Q: How does a nanobody grip a patch where greasy side chains lie among acidic ones, across strands and loops? The target is a succinylglutamate desuccinylase/aspartoacylase family protein from Enterobacterales.

Target sequence: MRNLFAPSLINTASQPADPSLQVFIPAGGNLLSPGDGWFEPVVEIGDEVQAGDLAGWLHRLSEPEAIPQAIHFKVKGRVYSQRTFGATSQGNSLAVLVQNLSNKERS

Starting nanobody: QLQLVESGGGLVQAGGSLRLSCTASGSPYLMGWFRQGPGKEREFVASIPWSGGPPYYVDSVKGRFTISRDNAKNTLYLQMNSLKSEDTAVYYCAAITNKRHFTYDHWGKGTRVTVSS

Here is the predicted structure of the unmutated complex.
């Protein structure tokens, strides 16, 4: 099966300068808001997540009394960045996941 | 401690239907269904917030599966229609019990679904 994810290396410069710490964004790793509203995250940077795990809650500002929408990660990874609580628009990034490059790929 | 007990699995012909149930001993924030097919990793299927809100489905089951809940009976359902052989798996009920947690922290023992051609 062909790899549909084009690797993009993210240098995590706040960590030791060990090349084995190189990461990439997997396909589906950029989690986008399905609509306008207020995003309430439930993860923190550095958390390890699986597909289906809860990323947070989207509160629709046009329906403030409605139950918020659960937002799920689509792939596994480590949370590299996330939107803090607050307003978001449809298509905005809510979180970005990374995965470690294997030692095989770096050697 | 929240307990989750699945039922409703069985053998069914392709194109058929089954309804899975999961009784919960409490009221978690989010419930969902996962499945593990032969030789495969466990995968997410669907979720629904316990207090309300829209359900969510993986693309492979959209239009065929319906997740629902009966809060008076503390019961989660998965209606599975137009079943395919690829749906053969052990189906697990799972729950997130803390609003600030991101992983499913409680799991049932699973119920087996076999779809024959």
């Amino acid at each position: 099966m062909r790899n549909l994810f084009a690797p993009s290396l993210i240098n995590t410069a706040s960590q030791p300068a060990d090349p084995s710490l190189q990461v990439f964004i997997p396909a589906g790793g950029n989690l986008l808001s399905p609509g306008d509203g207020w995003f309430e995250p439930v993860v923190e940077i550095g958390d390890e997540v699986q597909a289906g795990d809860l990323a947070g809650w989207l509160h629709r500002l046009s329906e403030p009394e409605a139950i918020p929408q659960a937002i799920h990660f689509k792939v596994k990874g480590r949370v590299y960045s996330q939107r803090t609580f607050g307003a978001t628009s449809q298509g905005n990034s809510l979180a970005v996941l990374v995965q470690n490059l294997s030692n095989k790929e770096r050697s | 401690q929240l307990q989750l007990v699945e039922s409703g699995g069985g053998l069914v012909q392709a194109g058929g239907s089954l309804r899975l149930s999961c009784t919960a001993s409490g009221s978690p924030y989010l419930m969902g269904w996962f499945r593990q097919g032969p030789g495969k990793e466990r995968e997410f299927v669907a979720s629904i917030p316990w207090s309300g809100g829209p359900p969510y489905y993986v693309d492979s089951v959209k239009g065929r599966f319906t997740i629902s809940r009966d809060n008076a009976k503390n019961t989660l359902y998965l209606q599975m229609n137009s079943l395919k052989s690829e749906d053969t798996a052990v189906y697990y009920c799972a729950a997130i019990t803390n609003k600030r947690h991101f992983t499913y922290d409680h799991w049932g023992k699973g119920t087996r679904v076999t779809v024959s051609s």

A: It has to cover hydrophobic surface while leaving polar groups with partners or water. Every structure and outcome here is a prediction, and none comes from measurement. Numbering runs sequentially along each chain, following no antibody scheme.

Initially, binder F44, S47 and Y56 surround target H72, while binder P49, P54 and I96 rest on target W57, Q69 and L54, respectively. Binder K99 forms a salt bridge with target E40.

Q: What comes of R to H at position 100, H to F at 101 and F to H at 102, in the binder's CDR3 loop?

A: This mutant ranks higher and becomes the current lead. Positions 100 and 101 only graze the target, before and after. H102 keeps the backbone hydrogen bond to target L54 and the packing against V43 and D47, but gives up V49 and D53. A smaller, polar ring may suit these acidic surroundings, though no replacement can be credited alone.

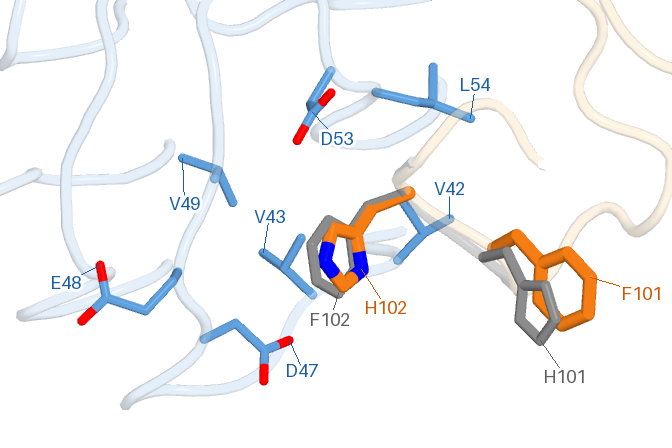
F to H at 102 and H to F at 101 near target V43, D47 and L54, with old side chains gray, new ones orange and target residues blue. Dashes in these pictures mark polar contacts in a single prediction; a bond that most other predictions lack is treated as absent in the text.

Q: And H to Y at position 102?

A: The modelled interaction gets weaker, so H102 stays. Tyrosine retains the backbone bond and adds packing against target V49, D53 and L54. The contacts don't explain the loss, but they show that touching more need not help.

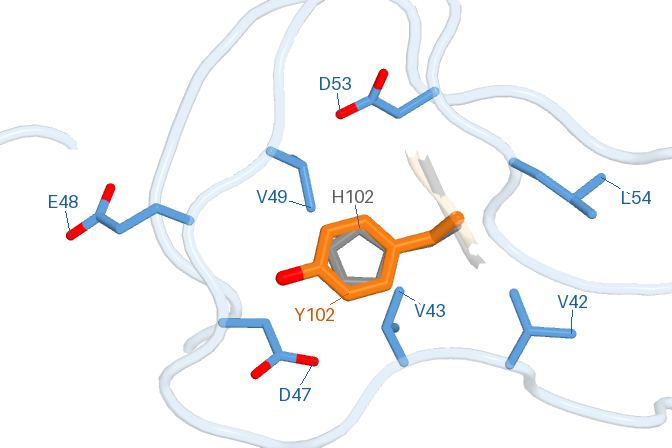
H to Y at 102 among target V43, D47, V49, D53 and L54.

Q: What about P to G at position 54 with K to S at 99?

A: The pair ranks far lower, with no reliable placement on the target. In the current lead, P54 lies against target Q69, while K99 now just brushes V42 and W57. Glycine may loosen its loop and serine may lack reach, but the effects can't be separated.

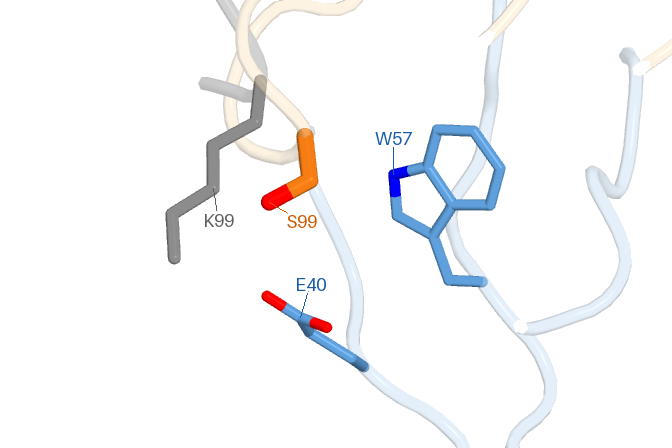
K to S at 99 beside target E40 and W57.

Q: How does Y to W at position 104 fare?

A: The modelled interface improves greatly, making this the current lead. Tryptophan preserves the hydrogen bond to the backbone of target G52 and also leans on H72. Its larger ring probably adds coverage while still supplying a donor.

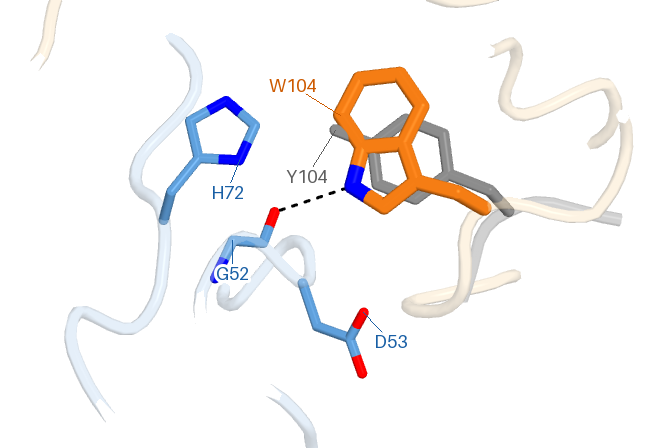
Y to W at 104 near target G52, D53 and H72.

Q: Suppose we take L to W at position 30, S to E at 47 and G to N at 53?

A: That is computed to be highly unfavorable, and no trustworthy complex emerges. In the current lead, L30 sits against target L54 and A70, S47 hydrogen-bonds to H72, and G53 skims I67. Each replacement is larger, so crowding is plausible.

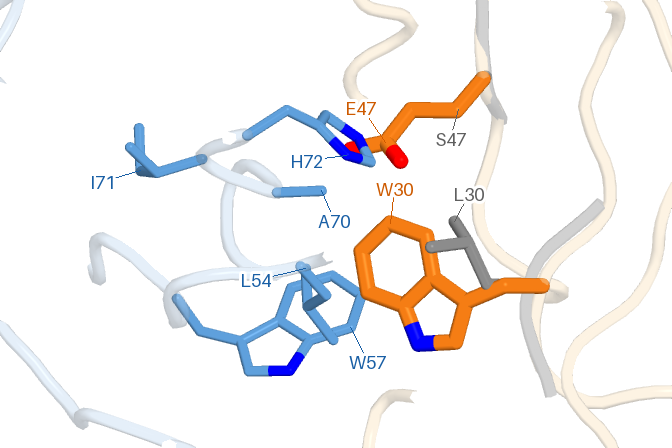
L to W at 30 and S to E at 47, overlaid on the earlier pose near target L54, A70 and H72.

Q: What of G to V at position 53 with T to K at 103?

A: The ranking hardly moves, and neither is kept. Valine skims target I67 as glycine does. Where threonine scarcely reaches target D53, lysine packs against it, forms a salt bridge and hydrogen-bonds to the E48 backbone. Contacts with target W57 and I67 also grow elsewhere. The cost of stripping water from charges may offset these gains.

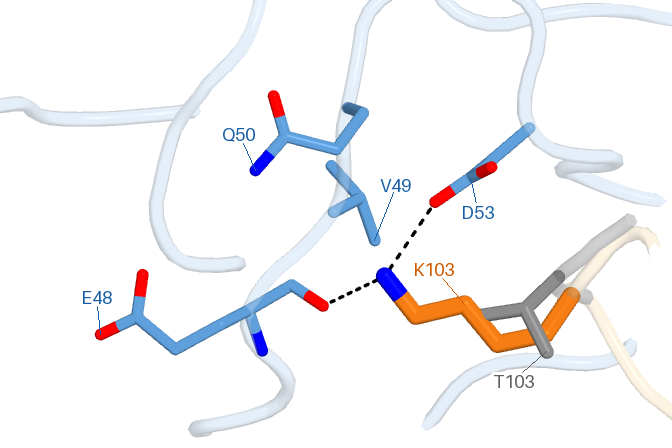
T to K at 103 near target E48 and D53.

Q: And P to G at position 54, F to H at 101 and H to Y at 102?

A: This mutant ranks far lower and has no dependable pose. It removes a proline now resting on target I67, P68 and Q69, and alters the light contact of position 101 with V42 and L54. Tyrosine at 102 is already unfavorable alone, though the others may contribute.

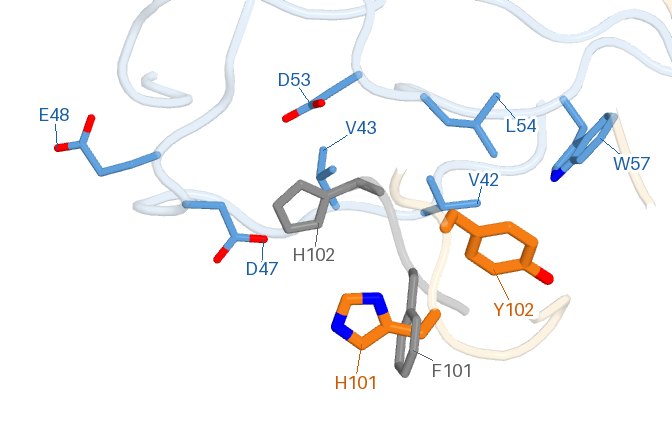
H to Y at 102 and F to H at 101 near target V42, D47 and L54.

Q: What does K to L at position 99 do?

A: It is predicted to diminish binding sharply. Leucine packs against target W57, which lysine only brushes, but binder Y29 loses its own packing there. Displacing that neighbor or removing a positive charge near an acidic surface could be responsible.

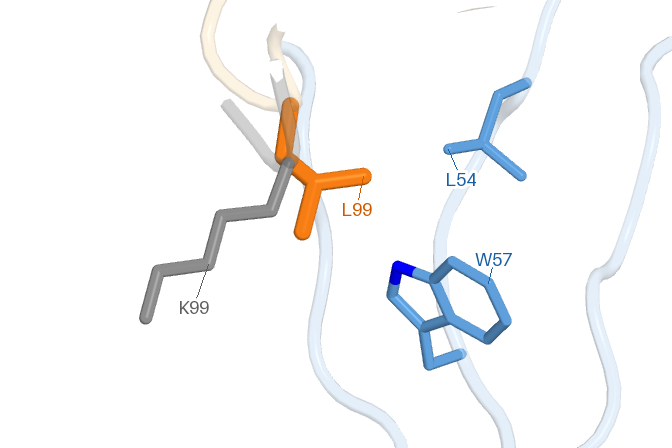
K to L at 99 beside target L54 and W57.

Q: How about Y to P at position 29 with T to R at 103?

A: Together they are predicted to boost binding, and the mutant becomes the current lead. Proline touches target W57 less than tyrosine does, and arginine only grazes E48 and D53. The benefit may be indirect: binder K99 now packs against W57 and makes a backbone hydrogen bond with it, while H102 bonds to the backbone of target E48.

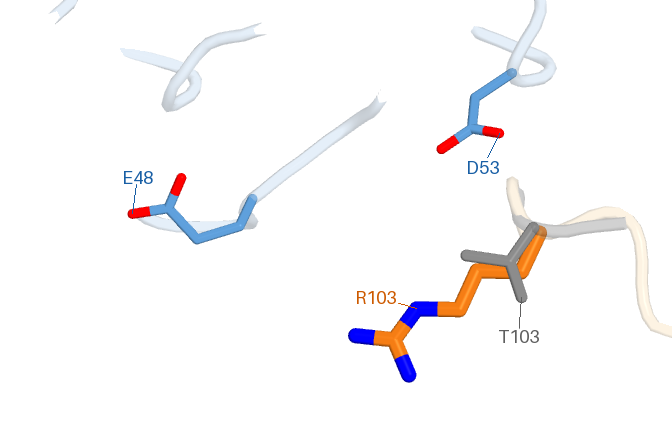
T to R at 103 beside target E48 and D53.

Q: And S to G at position 51?

A: Predicted binding is essentially unchanged, so serine stays. Either residue merely skims target I67. Binder H100 gains a hydrogen bond to target E40 while P54 slips off I67 and P68, perhaps an even trade.

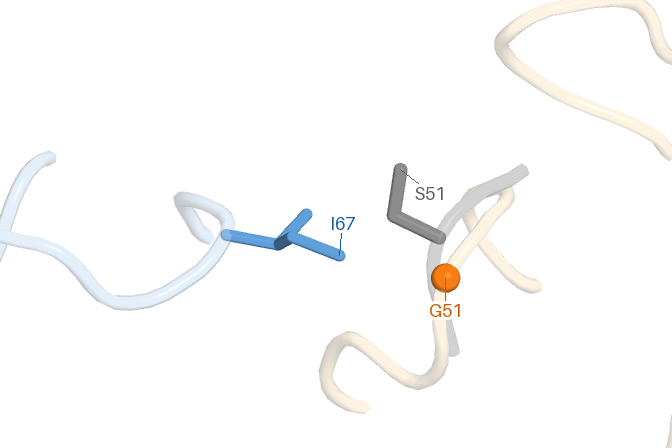
S to G at 51 next to target I67.

Q: What happens with G to W at position 53, P to Y at 54 and H to Y at 100?

A: The mutant ranks about level and isn't carried forward. W53 finds no steady partner, and position 100 remains peripheral. Y54 still covers target P68 and Q69, exchanging I67 for a hydrogen bond to E63. That may compensate for contacts lost by binder P49 and H102.

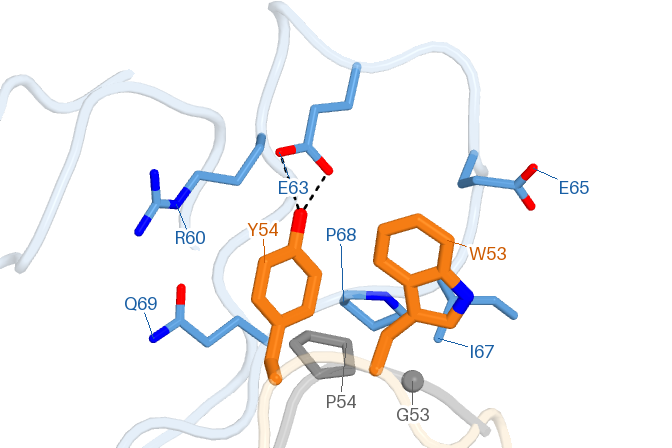
P to Y at 54 and G to W at 53 near target E63, I67, P68 and Q69.

Q: What about L to D at position 30 with P to V at 49?

A: The modelled interface deteriorates badly, leaving the binder's placement uncertain. In the current lead, L30 covers target L54, W57 and A70, and P49 meets W57 and I67. Burying a carboxylate there is probably costly, although valine may share the blame.

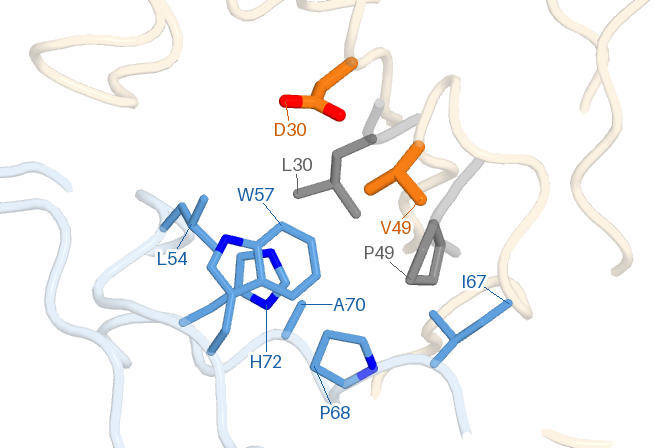
L to D at 30 and P to V at 49 near target L54, W57, I67 and A70.

Q: And P to I at position 29 with H to Q at 102?

A: The modelled interaction gets weaker. Isoleucine gains packing on target W57, but binder L30, P49 and P54 each lose some. Glutamine keeps target V43 and the L54 backbone bond, and hydrogen-bonds to D47, yet loses the E48 bond and histidine's broader packing. Either replacement could account for the decline.

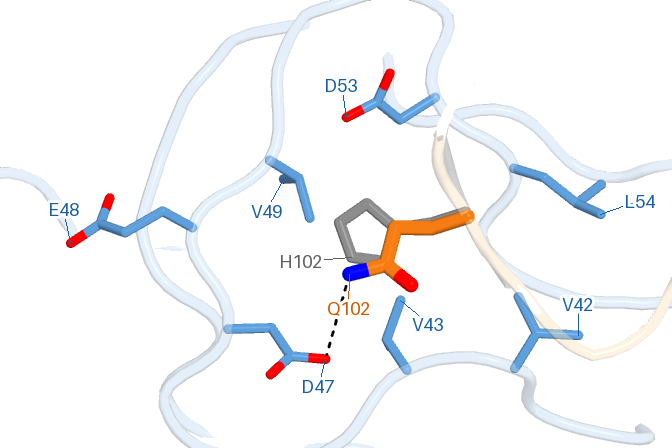
H to Q at 102 among target V43, D47, E48 and L54.

Q: How do P to W at position 54, Y to L at 56 and H to K at 102 fare?

A: They rank far lower, without a credible pose. The replacements simultaneously disturb residues facing target I67 to Q69, H72 and the patch around D47, so the cause is unresolved.

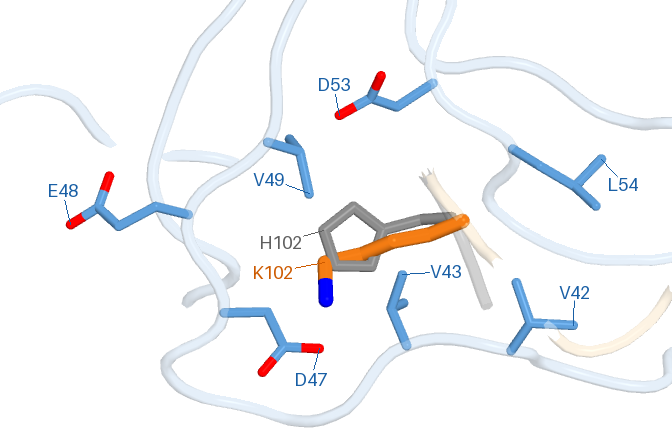
H to K at 102 near target V43, D47 and D53.

Q: What does S to L at position 47 do by itself?

A: It is computed to be strongly unfavorable, and the binder finds no convincing fit. Leucine cannot make serine's hydrogen bond to target H72, and its bulk probably crowds that spot.

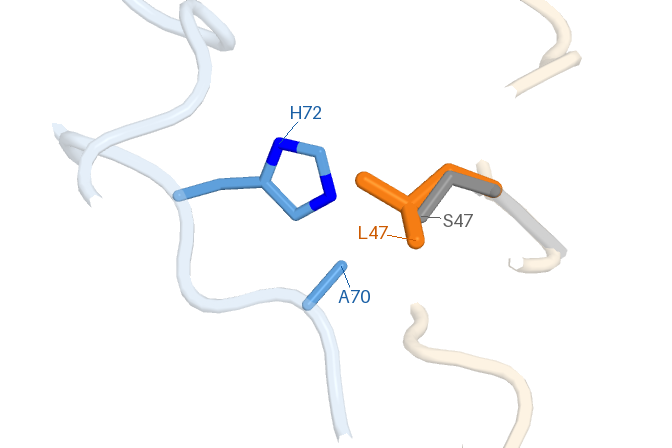
S to L at 47, overlaid on the earlier pose beside target A70 and H72.

Q: And S to M at position 47, I to Y at 96 and F to M at 101?

A: Predicted binding falls steeply, and the pose is unreliable. Losing serine's bond to target H72 fits the other results at 47. However, I96 rests on target L54 and F101 brushes it, so those replacements may matter too.

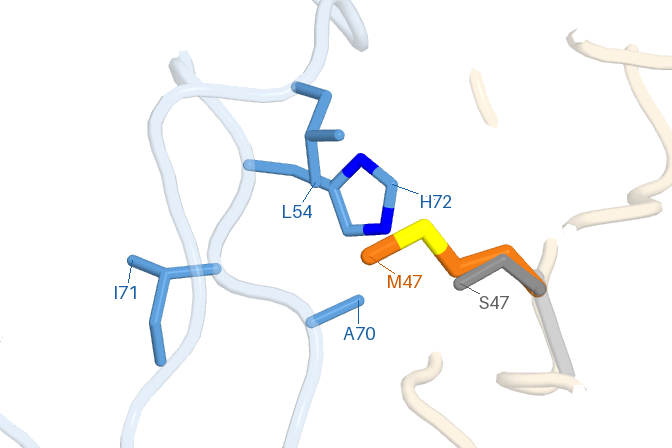
S to M at 47, overlaid on the earlier pose near target L54, A70 and H72.

Q: Which design ranks highest overall?

A: The one carrying P29, H100, F101, H102, R103 and W104. It ranks far above the start, with a confidently predicted interface.

Its sequence: QLQLVESGGGLVQAGGSLRLSCTASGSPPLMGWFRQGPGKEREFVASIPWSGGPPYYVDSVKGRFTISRDNAKNTLYLQMNSLKSEDTAVYYCAAITNKHFHRWDHWGKGTRVTVSS

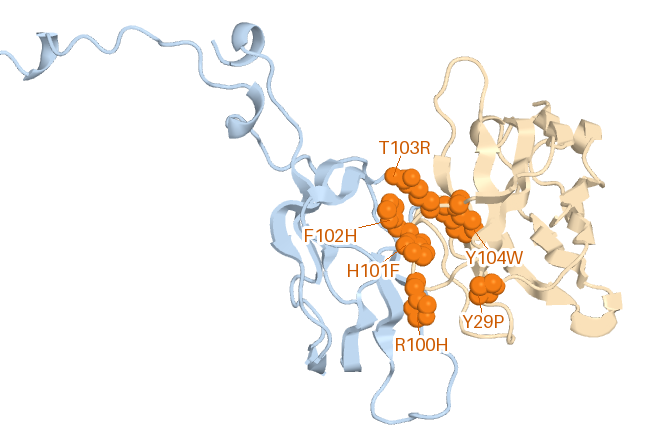
The whole final complex, with the target pale blue, the binder pale orange and side chains differing from the start as orange spheres.

Q: So what does this target want from a binder?

A: Around target H72, the predictions favor a small hydrogen-bonding serine at binder position 47, aromatic F44 and Y56, and tryptophan at 104. Binder L30, P49 and I96 supply hydrophobic cover for target L54 and W57, with lysine preferred over leucine at 99. At 102, histidine suits the mixed acidic and greasy patch best among the residues tried. Proline at 54 covers target I67 to Q69, although tyrosine appears tolerable in combination.

The predictions argue against bulk at 47 and tyrosine at 102 and, less certainly because other replacements accompany them, against glycine at 54 and charge or great bulk at 30. Extra contacts alone don't ensure a higher rank.